Editing a nanobody against FliW

The target is the flagellar assembly factor FliW from Paenibacillus: MIVQSTRFGEIDVSDEQLITFEAGIFGFETNRRYALLQLDNEDPTFHVLQSLSDADLAFVIAEPFLFEPAYEFELPKAISEQLEIKNEGDTQVFGIVSVRAKDNVTMNLKAPIILNKKRNKAAQIILESTNHPIRHSLIKGGA

The starting nanobody, numbered sequentially, is: DVQLVESGGGLVQPGGSLRLSCAASESAGLSYYMAWYRQGPGEQRELVAVINDDGLTKYADSVKGRFTISRDNAKNMVYLLMSNLRPEDTAVYYCNRKLFGPWGQGTQVTVSS

Co-folded model of the target and the binder:
Amino acid sequence: MIVQSTRFGEIDVSDEQLITFEAGIFGFETNRRYALLQLDNEDPTFHVLQSLSDADLAFVIAEPFLFEPAYEFELPKAISEQLEIKNEGDTQVFGIVSVRAKDNVTMNLKAPIILNKKRNKAAQIILESTNHPIRHSLIKGGA
Amino acid sequence: DVQLVESGGGLVQPGGSLRLSCAASESAGLSYYMAWYRQGPGEQRELVAVINDDGLTKYADSVKGRFTISRDNAKNMVYLLMSNLRPEDTAVYYCNRKLFGPWGQGTQVTVSS
């Protein structure tokens, strides 16, 4: 499948890269289908969710555990059922990364994305029972 | 239901090494994220290391360069290789599935001269 991206141009993506958000991403609920891409072929830290229908819409994402190893939460049963999760080995977690300036890079730890890798189904959820920040800084120390 | 069984703890002198093992039941296997935590006497449980299914690892600052987490998905095993052990590493060590419960019984590591 050929996907148009303002950032990457034309991309040939396989079916294994296609992710469905039945409820979309908050603020973009009508964009439900995305291609999961690696941001840099030599650095697996960051990924991109590229909208299949809007070449200008993409989200930079990363696994929160790479930045906060102690990050944890209990996955709600309703979300597990919605995503058809049968095996905990298929459940991957991402946080949306926002770049507002060179020294202002944050991750939303309050509203993670949960991906069932076997079904290629995802949902963004809000962690109401925890005090995780929406704008968790990824920049250590400094300014 | 997943059961996690930790083993390999014991008494060791400072500077010594231990290899901890965590066996997950065959019915569920390992989760995408696996971690080791520890809890010392009178302390809160703290993260030691985490590994994802792709083999990416992160460590608590107190153990970086001394401990190595690894996983064998075919055997449903997670390991913690502990080197250059110090008295402050004395704790009960737990293997955990980050997003999914429950906790196992843990394995005691005691570092004493």

All structures and effects on binding here are computed predictions, not measurements.

Say we engineer V50A+L56I+L99R into the starting binder, our parent sequence. In CDR2, Val50 rests on the target's Pro69 and Leu56 on its Leu66, while CDR3's Leu99 meets its Phe73 and Val93. Gain, loss, or no real change in binding?

Prediction: A large loss, with no reliable pose. Arginine may suit that hydrophobic patch poorly, but these edits cannot be judged separately here.

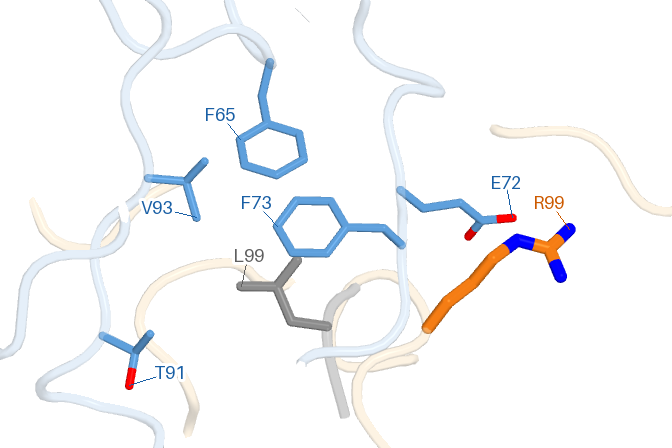
L99R, overlaid on the parent's pose near target Phe73 and Val93, with the old side chain gray, the new one orange and the target blue. The close-ups each come from a single predicted structure, whose polar contacts are dashed; some don't hold up in repeat predictions, and the text doesn't count them.

CDR3's Arg97 forms a salt bridge with the target's Glu88. Does R97H reduce affinity?

Prediction: Yes, affinity seems to fall sharply, and the model cannot place the binder confidently. Shorter, mostly neutral histidine probably cannot keep the bridge, though that alone may not explain so large a drop.

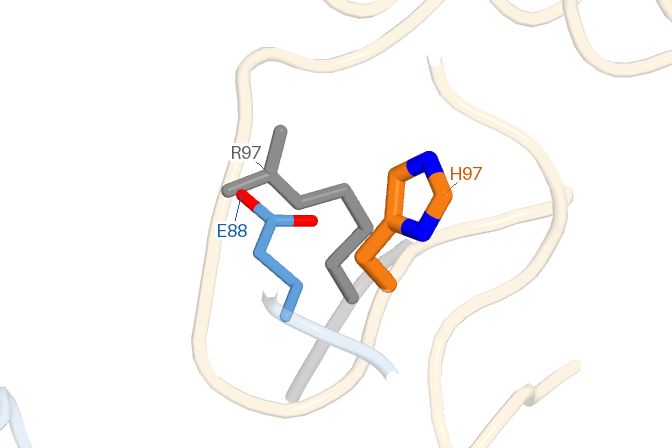
R97H beside target Glu88.

CDR1's Leu30 only grazes the target's Asn87, Glu88 and Gly89. Does the L30Q design gain or lose affinity?

Prediction: It loses affinity. Gln30 makes a backbone hydrogen bond with target Gly89, but the binder's Ser31 stops packing against target Glu88. Leucine may help shape CDR1.

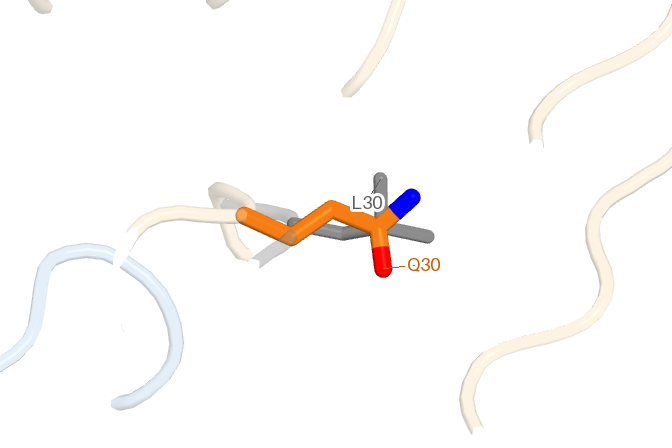
L30Q, with no target residue close enough to draw.

CDR3's Phe100 lies against the target's Leu75, Glu88 and Thr91. If you try F100N, what would you anticipate?

Prediction: A decline. Asn100 hydrogen-bonds to the target's Glu88 and Leu75 backbone but leaves Thr91, and the binder's Tyr32 loses its backbone bond to Glu88. Small polar groups apparently cannot replace the ring's broad packing surface.

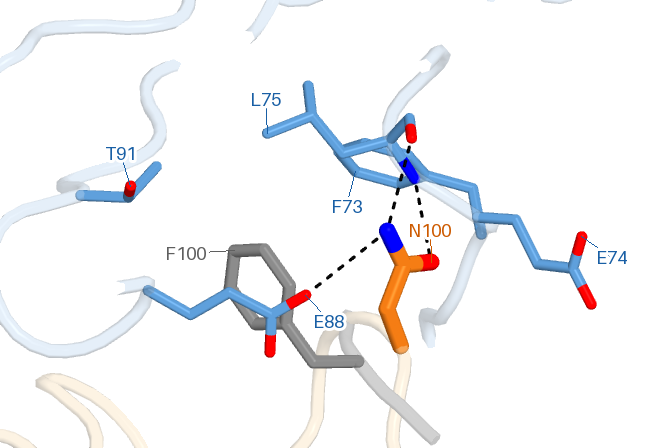
F100N among target Leu75, Glu88 and Thr91.

CDR2's Lys58 lies along the target's Leu66 and Pro69. How does the K58R design fare?

Prediction: It fares better. Arg58 keeps that packing and hydrogen-bonds to the target's Leu66 backbone, probably helped by arginine's longer reach and extra donors. This design becomes the parent sequence.

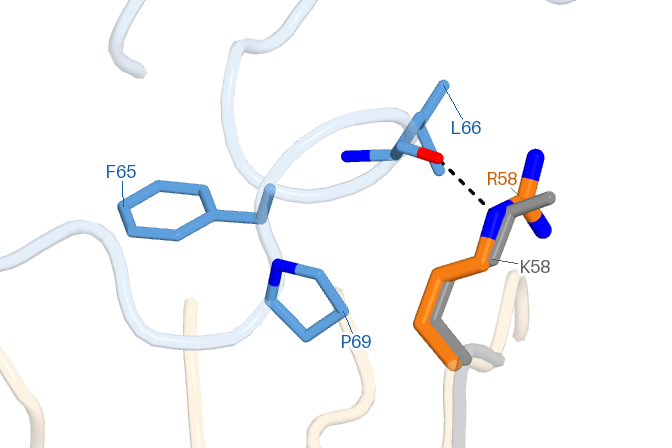
K58R beside target Phe65, Leu66 and Pro69.

The binder's Leu56 now touches the target's Pro44 and Leu66. Will L56I let it engage more strongly?

Prediction: No, about as strongly. Ile56 merely brushes the target's Phe65 and Leu66, suggesting that close packing here matters little. The parent keeps leucine.

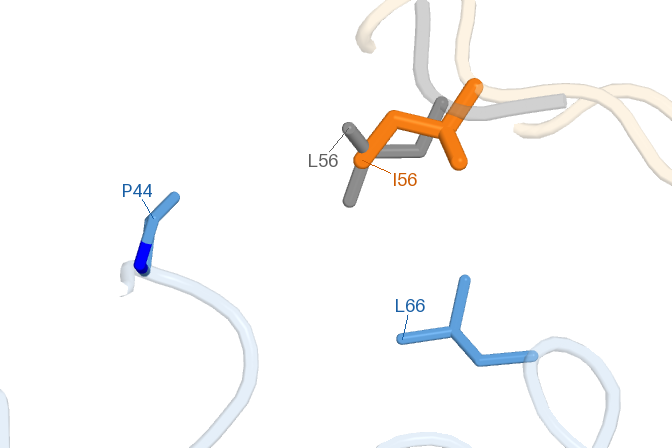
L56I near target Pro44 and Leu66.

Say we introduce R97Y+K98L+F100E. The binder's Arg97 and Phe100 both meet target Glu88, while its Lys98 touches target Phe65 and hydrogen-bonds to the backbone of Pro69 and Tyr71. Gain, loss, or no real change?

Prediction: A large loss, without a credible pose. Leucine's side chain cannot donate hydrogen bonds, and glutamate could repel target Glu88, but neither edit is tested alone.

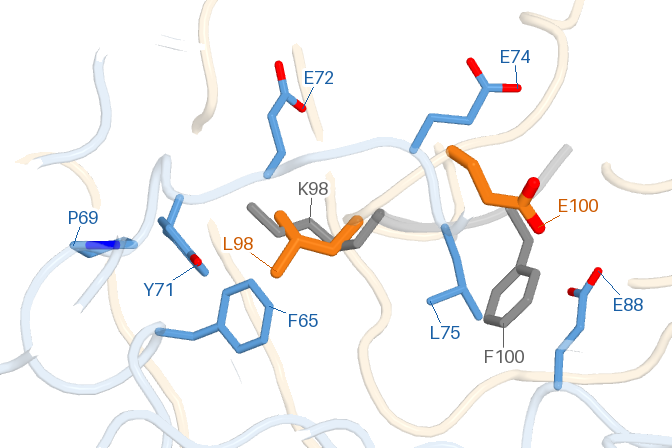
K98L and F100E, overlaid on the parent's pose near target Pro69, Tyr71 and Glu88.

CDR1's Tyr32 covers the target's Gly89, Thr91, Gln92 and Lys117, hydrogen-bonding to Gln92 and, backbone to backbone, Glu88. Binder Leu56 and Phe100 sit as before. Does Y32E+L56N+F100Y reduce affinity?

Prediction: Yes, affinity seems to drop steeply, and no dependable pose emerges. Replacing a ring with an acid near the target's Glu63 and Glu88 is one possible cause.

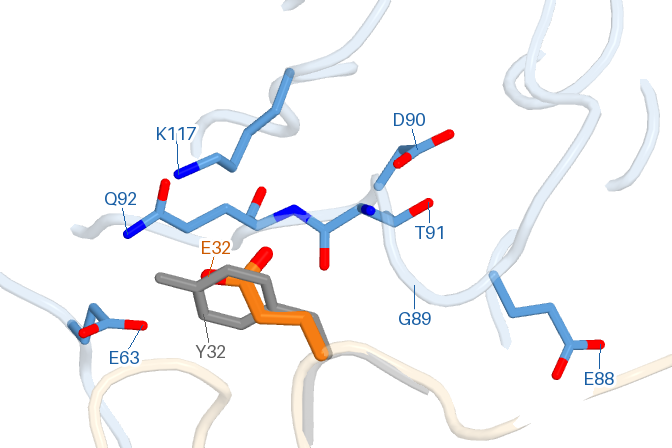
Y32E, overlaid on the parent's pose among target Glu63, Glu88, Gln92 and Lys117.

CDR2's Asn52 hydrogen-bonds to the target's Glu63, while binder Arg58 and Lys98 bond to the target's backbone. Does N52T+R58K+K98Y gain or lose affinity?

Prediction: It loses a great deal, leaving the pose uncertain. R58K undoes an earlier gain, and the other edits probably disrupt further hydrogen bonds.

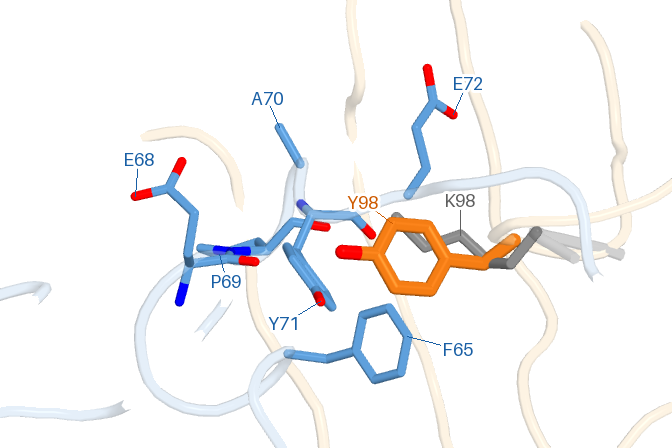
K98Y, overlaid on the parent's pose near target Pro69, Tyr71 and Glu72.

CDR1's Ser31 hydrogen-bonds to the target's Glu88, which binder Tyr32 and Phe100 also contact. What would you anticipate from S31T+Y32R+F100L?

Prediction: A decline. Thr31 loses the hydrogen bond, Arg32 pairs with target Glu63 but approaches positively charged Lys117, and Leu100 shifts to target Glu72 and Phe73. Repulsion and lost aromatic packing may outweigh the new salt bridge.

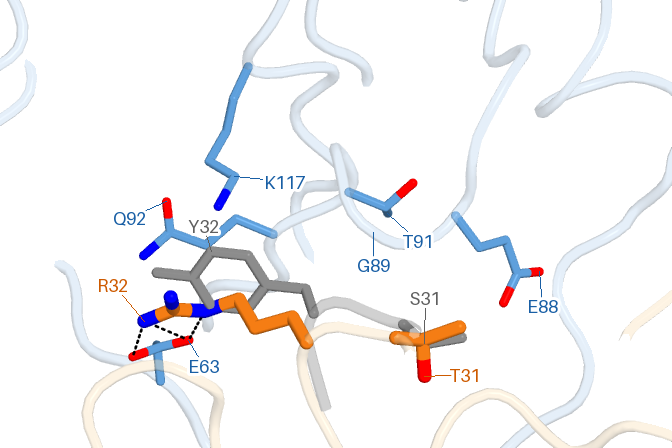
Y32R and S31T near target Glu63, Glu88 and Lys117.

In CDR3, Arg97 pairs with target Glu88, Leu99 touches target Phe73, and Phe100 spans target Leu75, Glu88 and Thr91. How does R97P+L99I+F100Y fare?

Prediction: It fares worse. Pro97 makes no lasting contact, Ile99 only skims the surface, and Tyr100 keeps just target Glu88. The loop seems to loosen its hold, though no single edit can be blamed.

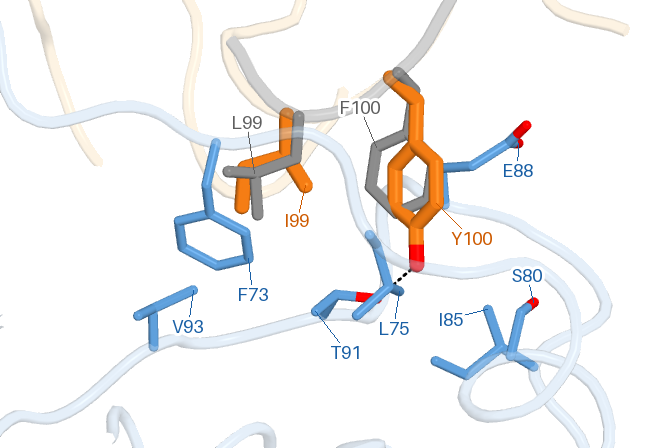
L99I and F100Y near target Phe73, Leu75, Glu88 and Thr91.

Binder Tyr32 still lies on target Gln92 and Lys117, Leu99 on target Phe73, and Phe100 on target Leu75, Glu88 and Thr91. Will Y32H+L99G+F100W let the binder engage more strongly?

Prediction: Yes, more strongly. His32 hydrogen-bonds to the target's Glu63, Lys117 and Gly89 backbone. Gly99 makes little contact, while Trp100 keeps phenylalanine's partners, adds target Phe73 and hydrogen-bonds to its backbone. Binder Asp53 and Lys98 gain salt bridges to target Lys117 and Glu72, respectively, although Arg97 loses its own.

Histidine can both donate and accept hydrogen bonds, which plausibly suits oppositely charged neighbors, and glycine may make room for tryptophan. The credit is shared, and all three edits enter the parent sequence.

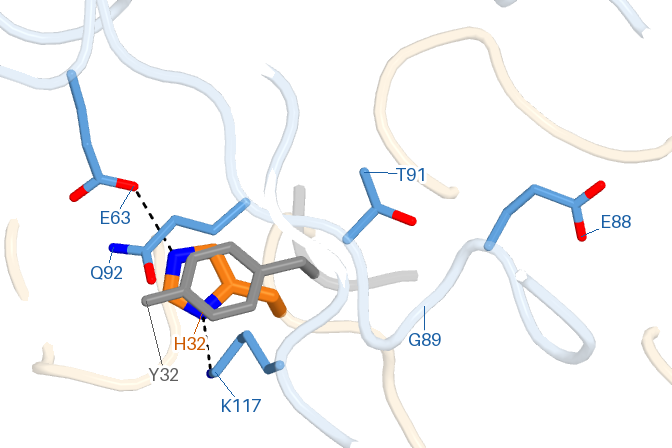
Y32H among target Glu63, Gly89, Gln92 and Lys117.

The binder's Ser31 now rests on the target's Gly89. Say we make S31G. Gain, loss, or no real change?

Prediction: A gain. Gly31 hardly touches the target, but binder Ala28 gains a backbone hydrogen bond to target Asn87, and Trp100 reaches target Val93. Glycine's flexibility may let CDR1 settle better. The parent sequence takes this edit.

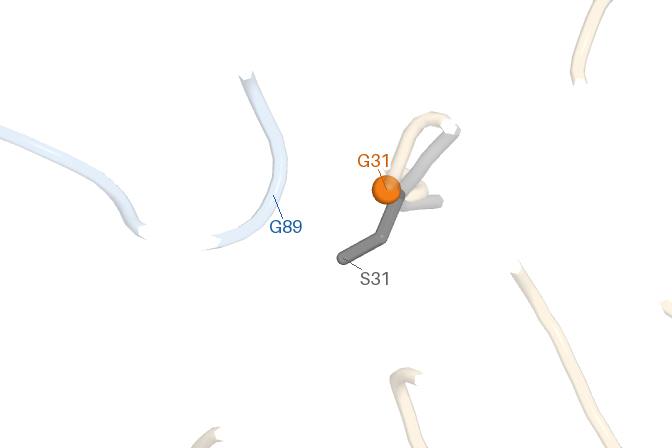
S31G beside target Gly89.

Binder Gly31 grazes target Gly89, Asn52 contacts target Glu63 and Phe65, and Lys98 bonds to target Glu72 and the nearby backbone. Does G31S+N52T+K98Y reduce affinity?

Prediction: Yes, affinity seems to fall sharply, with no trustworthy pose. Besides reversing the glycine edit, this repeats N52T+K98Y, suggesting that at least one of those original residues matters.

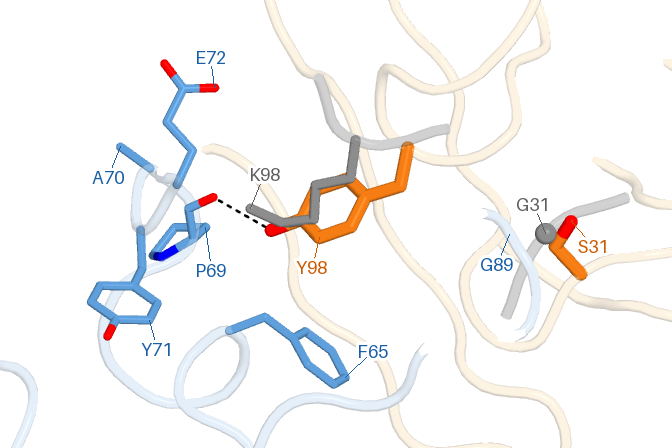
K98Y and G31S with target Pro69, Tyr71, Glu72 and Gly89.

Binder Gly31 and Gly99 lightly touch target Gly89 and Glu72, respectively, and CDR2's Asp53 pairs with target Lys117. Does G31Y+D53E+G99L gain or lose affinity?

Prediction: It loses heavily. Tyr31 meets target Glu88 and Gly89, Glu53 keeps the salt bridge, and Leu99 covers target Phe73 and Val93. However, binder Trp100 loses Phe73, and Ala28 loses its bond to target Asn87. The added bulk probably displaces more useful contacts.

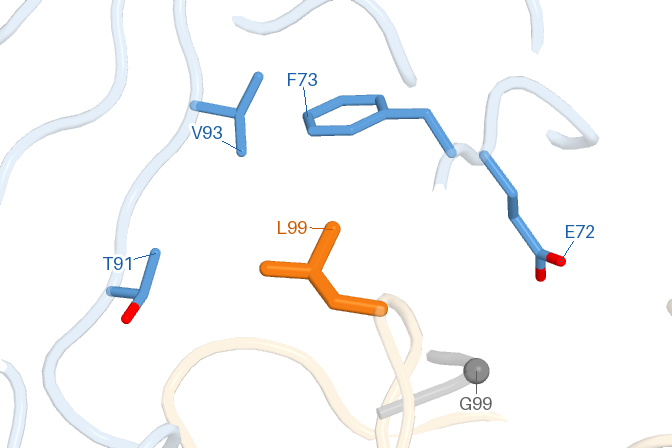
G99L near target Glu72, Phe73, Thr91 and Val93.

The best design carries S31G+Y32H+K58R+L99G+F100W and is predicted to bind far better than the start: DVQLVESGGGLVQPGGSLRLSCAASESAGLGHYMAWYRQGPGEQRELVAVINDDGLTRYADSVKGRFTISRDNAKNMVYLLMSNLRPEDTAVYYCNRKGWGPWGQGTQVTVSS

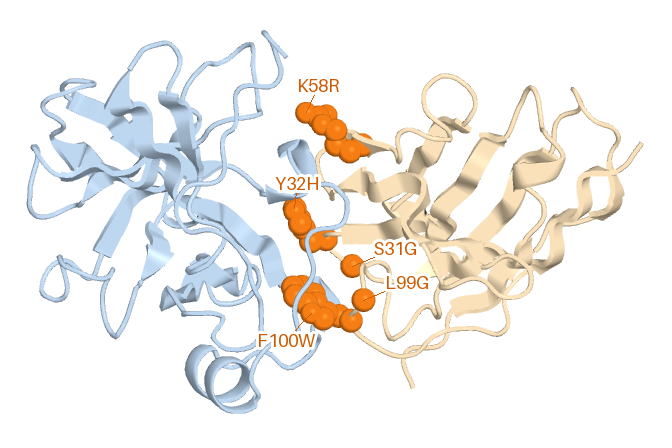
The final complex, with the target pale blue, the binder pale orange and the changed side chains as orange spheres.

Against FliW, the predictions favor side chains that combine packing with hydrogen bonding: arginine at binder position 58 against target Leu66, and tryptophan at 100 against target Phe73. Tryptophan succeeds together with glycine at 99 and histidine at 32, which links target Glu63 and Lys117. Position 31 does best as glycine, while 56 accepts leucine or isoleucine.

They also favor keeping the binder's Leu30, Asn52, Arg97 and Lys98, although Arg97 ends without a steady target contact and Asn52 and Lys98 are never edited alone. Binder Tyr33 on target Glu63, Phe65, Gln92 and Val93, and framework Tyr37 and Leu47 on target Glu72 and Pro69, persist in the modelled interface but are untested. Avoid a small polar residue at 100 and, more tentatively, a full charge at 32 or bulk at 31 and 99 alongside Trp100.